# Substitutions in a nanobody against a PIN family protein

The binder covered a surface of helices and loops where exposed hydrophobic side chains lay among charged ones. That surface belongs to the target, a putative PIN family toxin component of a toxin-antitoxin system from the DPANN group.

Target sequence: MTKIKAVLDTNIILSSIFWRGKEHEVVKKGLEGDYVLVTSKDIVDEVVRTLRDKFRFPEDKIEELLALLKNFCEIITIKTRLKIVTEDPTDDKIIETAVDGNADFIVTGDKHLLKLKEHKGIKIMSSGEFLELIGR

Starting nanobody: QVQLVEYGGGSVQAGGYLRLSCVASGSISNIYDMGWYRQAPGKERELVASINMFDIPNYADSVKGRFTISRDNAKNTVYLQMNSLKPEDTAVYYCAAEQLTGRISEYWGQGTQVTVSS

Predicted starting complex, target first:
């Protein structure tokens, strides 16, 4: 059986670092190999900037995060530029990552992305919905 | 393989304090999370406190404000400071660690008894 591929919104990755909620469980299951966690340099760069600039993470912890993502995630470089989400161009990178990464799902809490429901066969769902899909 | 050894359990009166420590040894690279779980007789094991590789702690609601988790990475040791102990805190306390070696592997200590008398 081919494992499903999912892209996680930047805020799901960030929330997983700070809280043990549904976002933490989604990320943990990807690290465990229950699904293929697909991400991109653009998403990783946003996570790193937020941790460094807003949360003042020391550089050794940033390096540990980068090593973790490199070892346990599929990291792609976005080749396609899309103008799909008119209200927030930063959400375009989530969809672009999913398209270029051949993802089956996008996992997000963003209401604007969730309203799309799907893009090019890629289903968009919440952390709770995704956890139910992959068996908690 | 990772080995975990707990220290610091014992008996105290309600309102007292204890400090648990957990020393990790062996192949300890890439430990993602360490923490304390507890199990009272007839109950399921429950999370008490954890601290992740980014030094972000997480606590069960029942212990917030009373317990503090910390770690000393140079000594590969995680501490649980337990203040304002209640009889309901009586349990066997287990140290646990999650290691990323291609997949997440879980390791558990032998457990240490904490008994809080009224």
């Amino acid at each position: 059986m081919t494992k499903i591929k999912a892209v996680l919104d930047t805020n799901i990755i960030l929330s997983s670092i700070f809280w043990r909620g549904k976002e933490h469980e989604v990320v943990k299951k990807g690290l465990e190999g229950d699904y293929v966690l697909v991400t991109s340099k653009d998403i990783v760069d946003e996570v790193v900037r937020t941790l460094r600039d807003k949360f003042r993470f020391p550089e050794d912890k940033i390096e540990e995060l980068l090593a973790l993502l490199k070892n346990f995630c599929e990291i792609i470089t976005i080749k396609t530029r899309l103008k799909i989400v008119t209200e927030d161009p930063t959400d375009d990178k989530i969809i672009e990552t999913a398209v270029d990464g051949n993802a089956d799902f996008i996992v997000t809490g963003d209401k604007h992305l969730l309203k799309l429901k799907e893009h090019k066969g890629i289903k968009i769902m919440s952390s709770g919905e995704f956890l139910e899909l992959i068996g908690r | 393989q990772v080995q975990l050894v707990e220290y610091g359990g014992g008996s105290v009166q309600a309102g007292g304090y204890l400090r648990l420590s957990c020393v990790a040894s062996g192949s300890i690279s890439n430990i993602y999370d360490m923490g304390w779980y507890r199990q009272a007789p007839g109950k399921e094991r429950e999370l008490v406190a954890s601290i992740n590789m980014f030094d972000i702690p997480n606590y069960a609601d029942s212990v917030k404000g009373r317990f503090t988790i910390s770690r000393d990475n140079a000594k590969n040791t995680v501490y649980l400071q337990m203040n304002s102990l209640k009889p309901e805190d009586t349990a066997v306390y287990y140290c646990a660690a999650e290691q990323l070696t291609g997949r997440i592997s879980e390791y558990w200590g032998q457990g240490t008894q904490v008994t809080v008398s009224s």

Numbering is sequential along each chain, with no antibody scheme applied. All structures and outcomes were computed, and none was checked by experiment. Substitutions always refer to the binder, and each variant was built on and compared with the current lead, initially the starting nanobody.

## Variant 1

F54L, D55Q and T101D together were expected to hurt badly. In CDR2, F54 had packed against target I17, F57 and L65, while D55 formed a salt bridge with target K61. T101 in CDR3 had no steady contact. The variant could not be placed reliably, perhaps because it gave up both the ring and the charge pair.

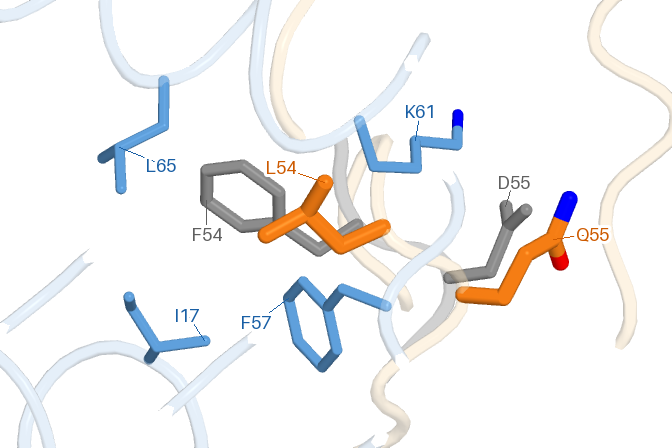
F54L and D55Q on the earlier pose near target I17, F57, K61 and L65, with old side chains gray, new ones orange and target residues blue. Each close-up shows one of several predicted models, with close polar atoms joined by dashes; the discussion ignores those that don't recur across predictions.

## Variant 2

Predicted affinity fell with Y32N, I104V and E106T. Binder Y32 in CDR1 had rested on target L31, and I104 in CDR3 on target K28 and E32, while E106 lacked a steady partner. Shrinking both packing residues may have removed useful surface, though the new pose was uncertain.

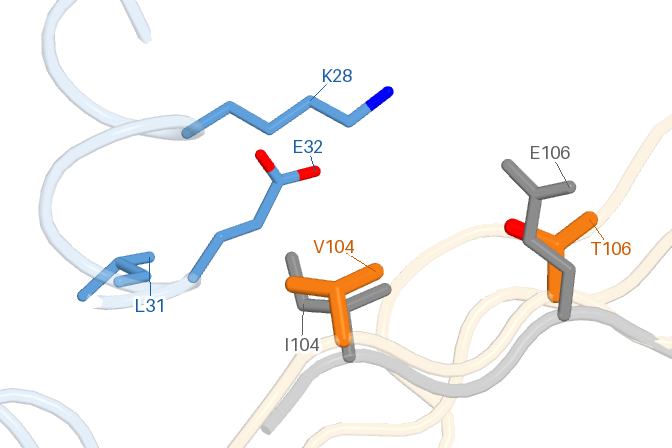
I104V and E106T beside target K28, L31 and E32.

## Variant 3

The combination of N52L, L100Q and I104Y underperformed in silico. Leucine could not reproduce the side-chain hydrogen bond from N52 in CDR2 to the backbone of target I17. Glutamine brought polarity where L100 in CDR3 had met target L68 and F72, and tyrosine added bulk at 104. No dependable pose emerged to separate these possibilities.

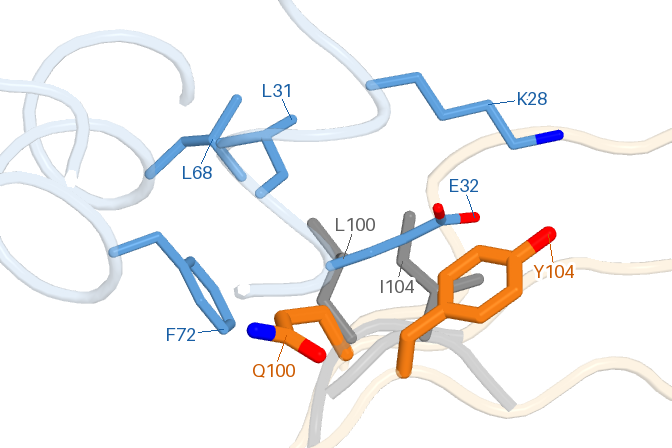
L100Q and I104Y on the earlier pose, with target K28, L31, E32, L68 and F72.

## Variant 4

For F54L, I56M and L100P, the predicted effect was strongly negative, and the binding mode was unresolved. All replaced hydrophobic contact residues, including I56 in CDR2, which had lain against target F18. Proline may also have distorted CDR3.

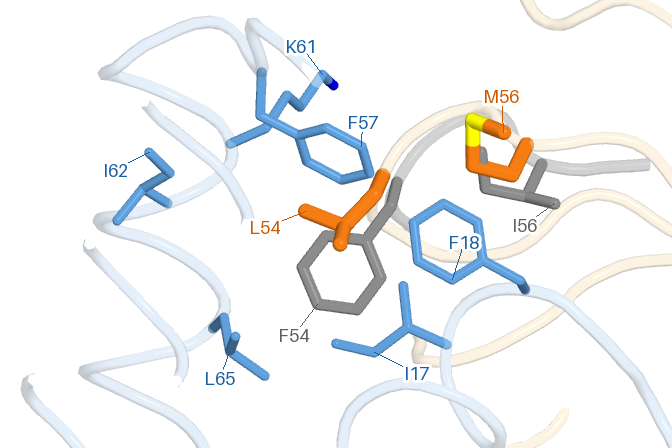
F54L and I56M near target I17, F18, F57 and L65.

## Variant 5

M34V alone outperformed the starting nanobody in silico and became the current lead. This CDR1 position had no steady target contact before or after, so contacts did not explain the gain. Valine may have supported the loop differently.

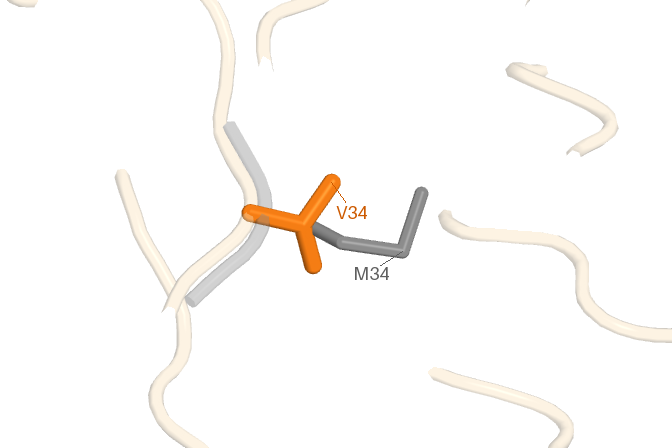
M34V, with no target residue close enough to be drawn.

## Variant 6

With F54E, predicted affinity fell sharply and no credible pose remained. The ring had been lodged among target I17, F57, E64 and L65. A carboxylate would be costly to bury there and could repel target E64. This lone substitution was the clearest evidence that binder position 54 mattered.

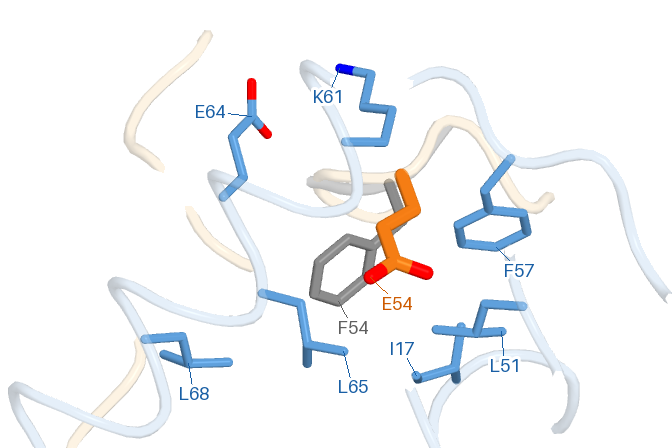
F54E on the earlier pose, among target I17, F57, K61, E64 and L65.

## Variant 7

The CDR3 substitutions R103N, I104L and S105R left predicted affinity about level. N103 packed against target E32, which arginine had only grazed. L104 kept the contacts with target K28 and E32, and added packing and a backbone-to-backbone hydrogen bond with target L31. Position 105 stayed without a steady contact. Binder E98 also gained packing on target K28, and E106 a salt bridge to it. The added contacts brought no net benefit, and the current lead stayed.

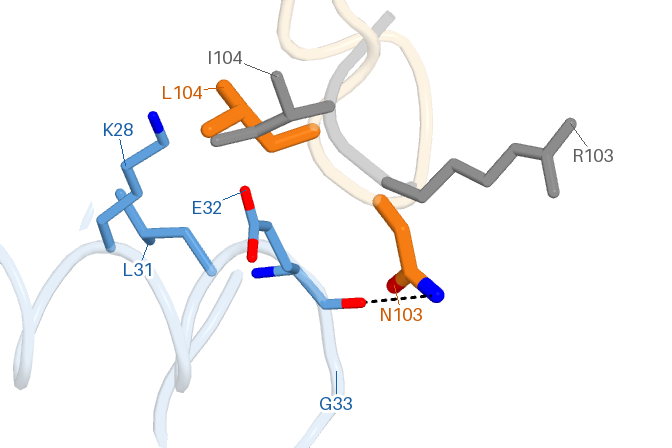
I104L and R103N beside target K28, L31, E32 and G33.

## Variant 8

S50N, G102D and I104N were expected to hurt considerably. S50 in CDR2 had hydrogen-bonded to and packed against target R20, an arrangement the larger asparagine might not fit. G102 in CDR3, which brushed target F72, acquired a charge, and position 104 lost its hydrophobic side chain. The resulting pose was too uncertain to interpret.

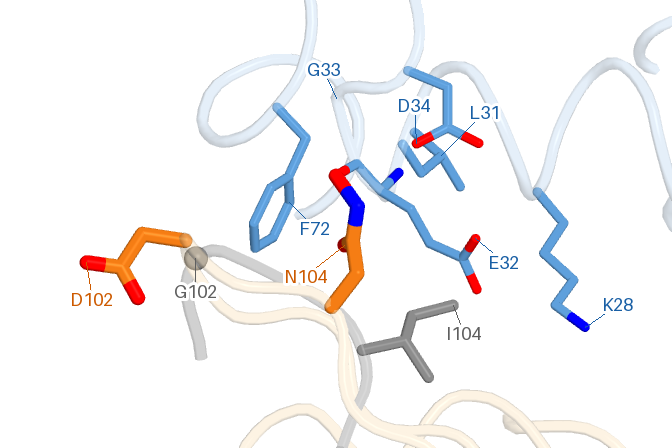
I104N and G102D near target K28, L31, E32 and F72.

## Variant 9

A variant carrying D33G, M53I and G102N underperformed by a wide margin in silico, with no trustworthy placement. Glycine removed the carboxylate through which binder D33 in CDR1 had formed a salt bridge with target R20. M53 in CDR2 had packed on target E64 and hydrogen-bonded through its backbone to target K61, so a branched replacement may have contributed, as may losing the flexibility of G102.

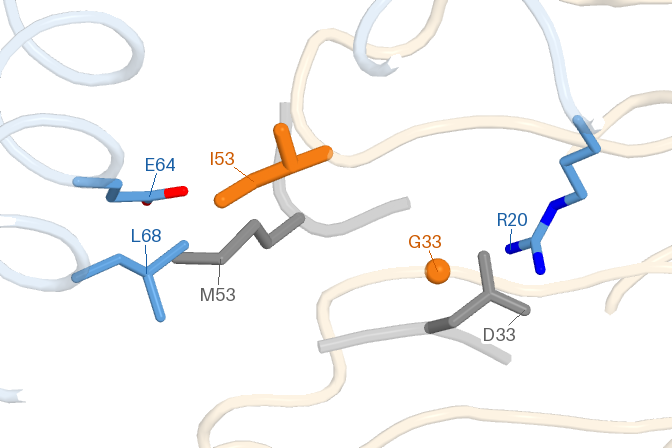
M53I and D33G with target R20, E64 and L68.

## Variant 10

Predicted affinity fell steeply with D33W, E98D and L100I. Tryptophan could not pair with the charge of target R20. Aspartate shortened the CDR3 side chain that had formed a salt bridge with target K28, and isoleucine reshaped the one touching target F72. The complex was poorly defined, leaving each share of the loss unknown.

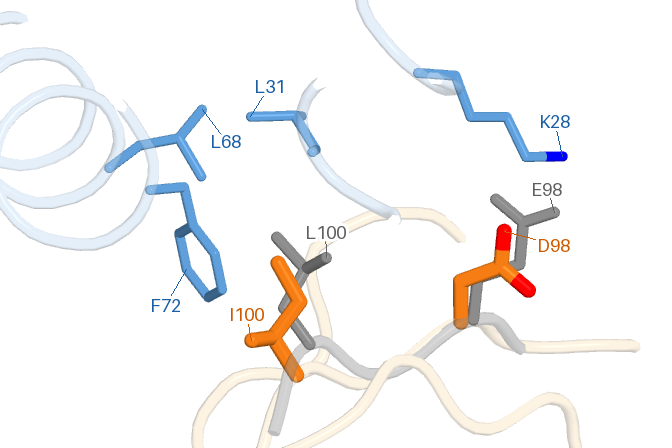
L100I and E98D on the earlier pose, near target K28, L31, L68 and F72.

## Variant 11

Together, F54M, I56R and I104L had a large negative predicted effect. M54 still touched target I17 and F57 and reached K61, but lost target E64 and L65. R56 kept isoleucine's contacts with target F18 and F57, yet placed a charge beside those rings. L104 gained the same contacts with target L31 as in the neutral variant 7, suggesting that the cost lay in CDR2.

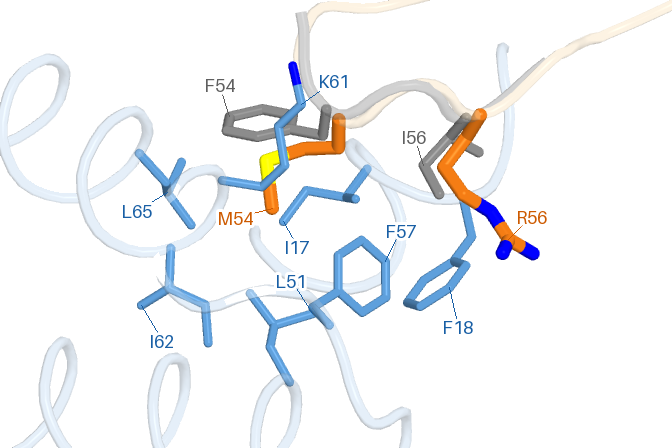
F54M and I56R among target I17, F18, F57, K61 and L65.

## Variant 12

D33N, G102L and I104R were expected to hurt greatly, and the binder had no settled position. Asparagine resembles aspartate in shape but lacks the charge that had paired with target R20. Bulk at 102 near target F72, or a positive charge at 104 near target K28, could also have been responsible.

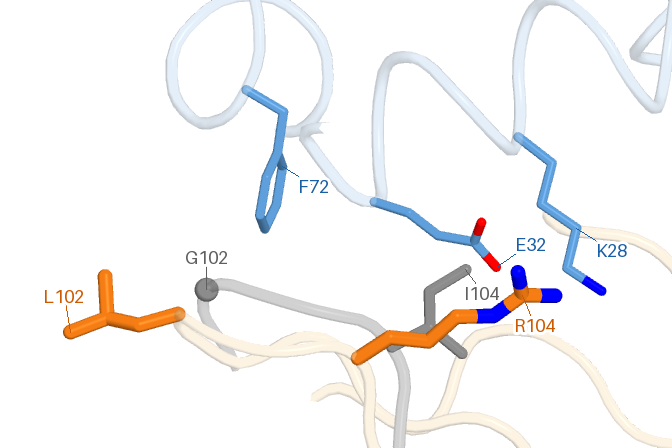
I104R and G102L on the earlier pose, beside target K28, E32 and F72.

## Variant 13

Predicted affinity rose with I28T, E98Q and I104L, and this variant became the current lead. Binder position 28 in CDR1 had no steady contact either way. Q98 packed against target K28 in place of the salt bridge, so that charge pair appeared dispensable. L104 left target K28, kept E32, and again added packing and a backbone hydrogen bond with target L31.

Elsewhere, binder F54 gained contact with target K61, and R103 packed on target E32 while approaching the like-charged target K3. No substitution could be credited individually.

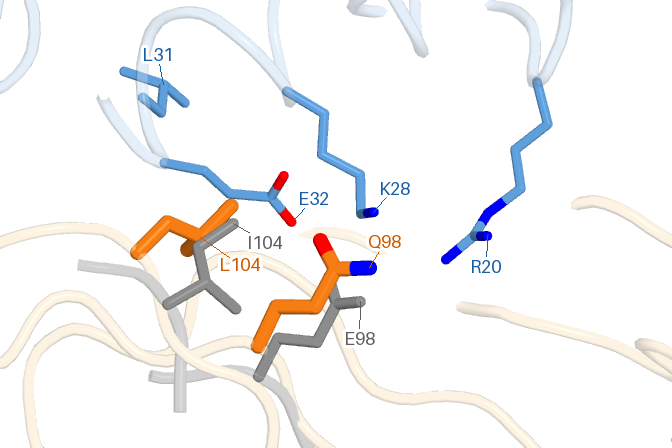
I104L and E98Q with target R20, K28, L31 and E32.

## Variant 14

The predicted effect of L100F, R103N and E106T was positive, making this the current lead. F100 retained target L68 and F72 and also reached L31, plausibly covering that hydrophobic patch more fully. N103 kept target E32, lost G33, and removed the positive charge near target K3. T106, at a position previously without a steady contact, just grazed target E32.

Binder M53 gained contact with target L68, while S50 stopped packing on target R20. Better coverage and less repulsion were both possible explanations.

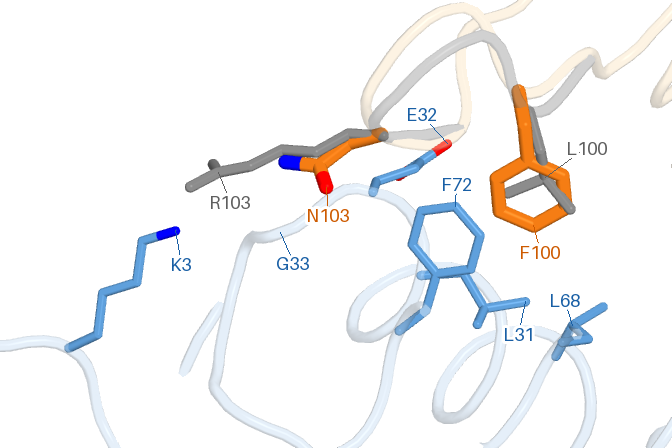
R103N and L100F near target K3, L31, E32, L68 and F72.

## Variant 15

With F54Y, D55E and N103L, the design underperformed severely in silico and lacked a convincing pose. Tyrosine added a hydroxyl to the ring held by target I17, F57, K61 and L65, where it may have been hard to accommodate. D55 by then only skimmed target K61, and leucine replaced a polar neighbor of target E32.

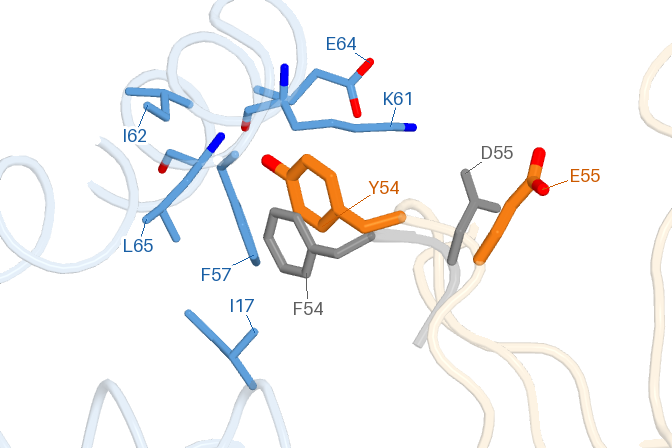
F54Y and D55E on the earlier pose, among target I17, F57, K61 and L65.

## Variant 16

D55Y, G102Y and N103G lowered predicted affinity markedly, leaving the pose in doubt. Large rings replaced residues that had only lightly touched target K61 and F72, respectively, and glycine removed the side chain resting on target E32. Moving the glycine along CDR3 may also have altered the loop's shape.

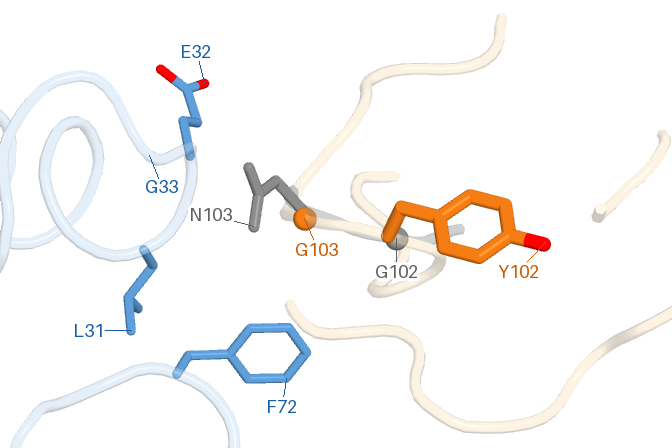
N103G and G102Y beside target L31, E32, G33 and F72.

## Variant 17

F100W on its own was expected to hurt. Tryptophan kept target L68 and F72 but lost L31. Contacts also disappeared between binder M53 and target L68, binder I56 and target F57, and binder Q98 and target K28. The larger ring probably shifted the binder, and F100 was retained.

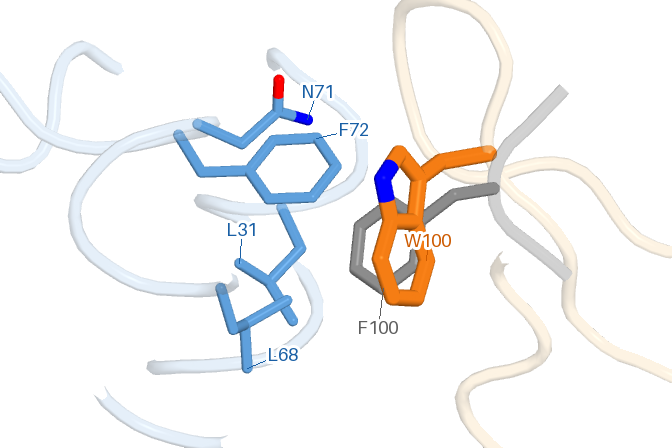
F100W with target L31, L68, N71 and F72.

## The resulting design

Variant 14 was the best overall, carrying I28T, M34V, E98Q, L100F, R103N, I104L and E106T. It far outperformed the starting nanobody in silico, and its interface was predicted with confidence.

Final sequence: QVQLVEYGGGSVQAGGYLRLSCVASGSTSNIYDVGWYRQAPGKERELVASINMFDIPNYADSVKGRFTISRDNAKNTVYLQMNSLKPEDTAVYYCAAQQFTGNLSTYWGQGTQVTVSS

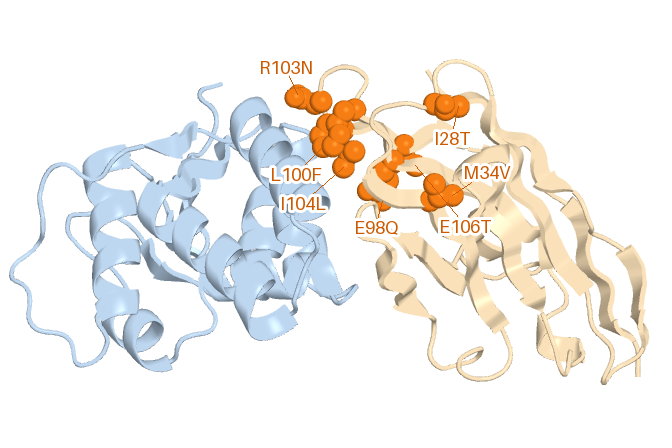
The whole final complex, with the target pale blue, the binder pale orange and side chains that differ from the start as orange spheres.

## What this target wants from a binder

The predictions favored hydrophobic coverage of two patches. Binder F54 and I56 covered the one around target I17, F18, F57 and L65. Binder F100 covered target L31, L68 and F72, flanked by Y32 and M53. Phenylalanine outperformed tryptophan at 100, and every variant replacing F54 did far worse, although only glutamate was tried alone.

Around target R20, the favored design kept the negative charge of binder D33, hydrogen bonds from S50 and N58, and packing from framework L47. Binder N52 supplied an amide to the backbone of target I17. Along target K28, L31 and E32, uncharged side chains sufficed: polar Q98 and N103, and hydrophobic L104 with its backbone hydrogen bond. Valine was preferred to methionine at binder position 34, without steady target contact.

The predictions argued most directly against a negative charge at binder position 54 and an oversized ring at 100. Variants that removed the charge of binder D33, replaced G102 or put a polar residue at 104 also fared poorly, though always alongside other substitutions.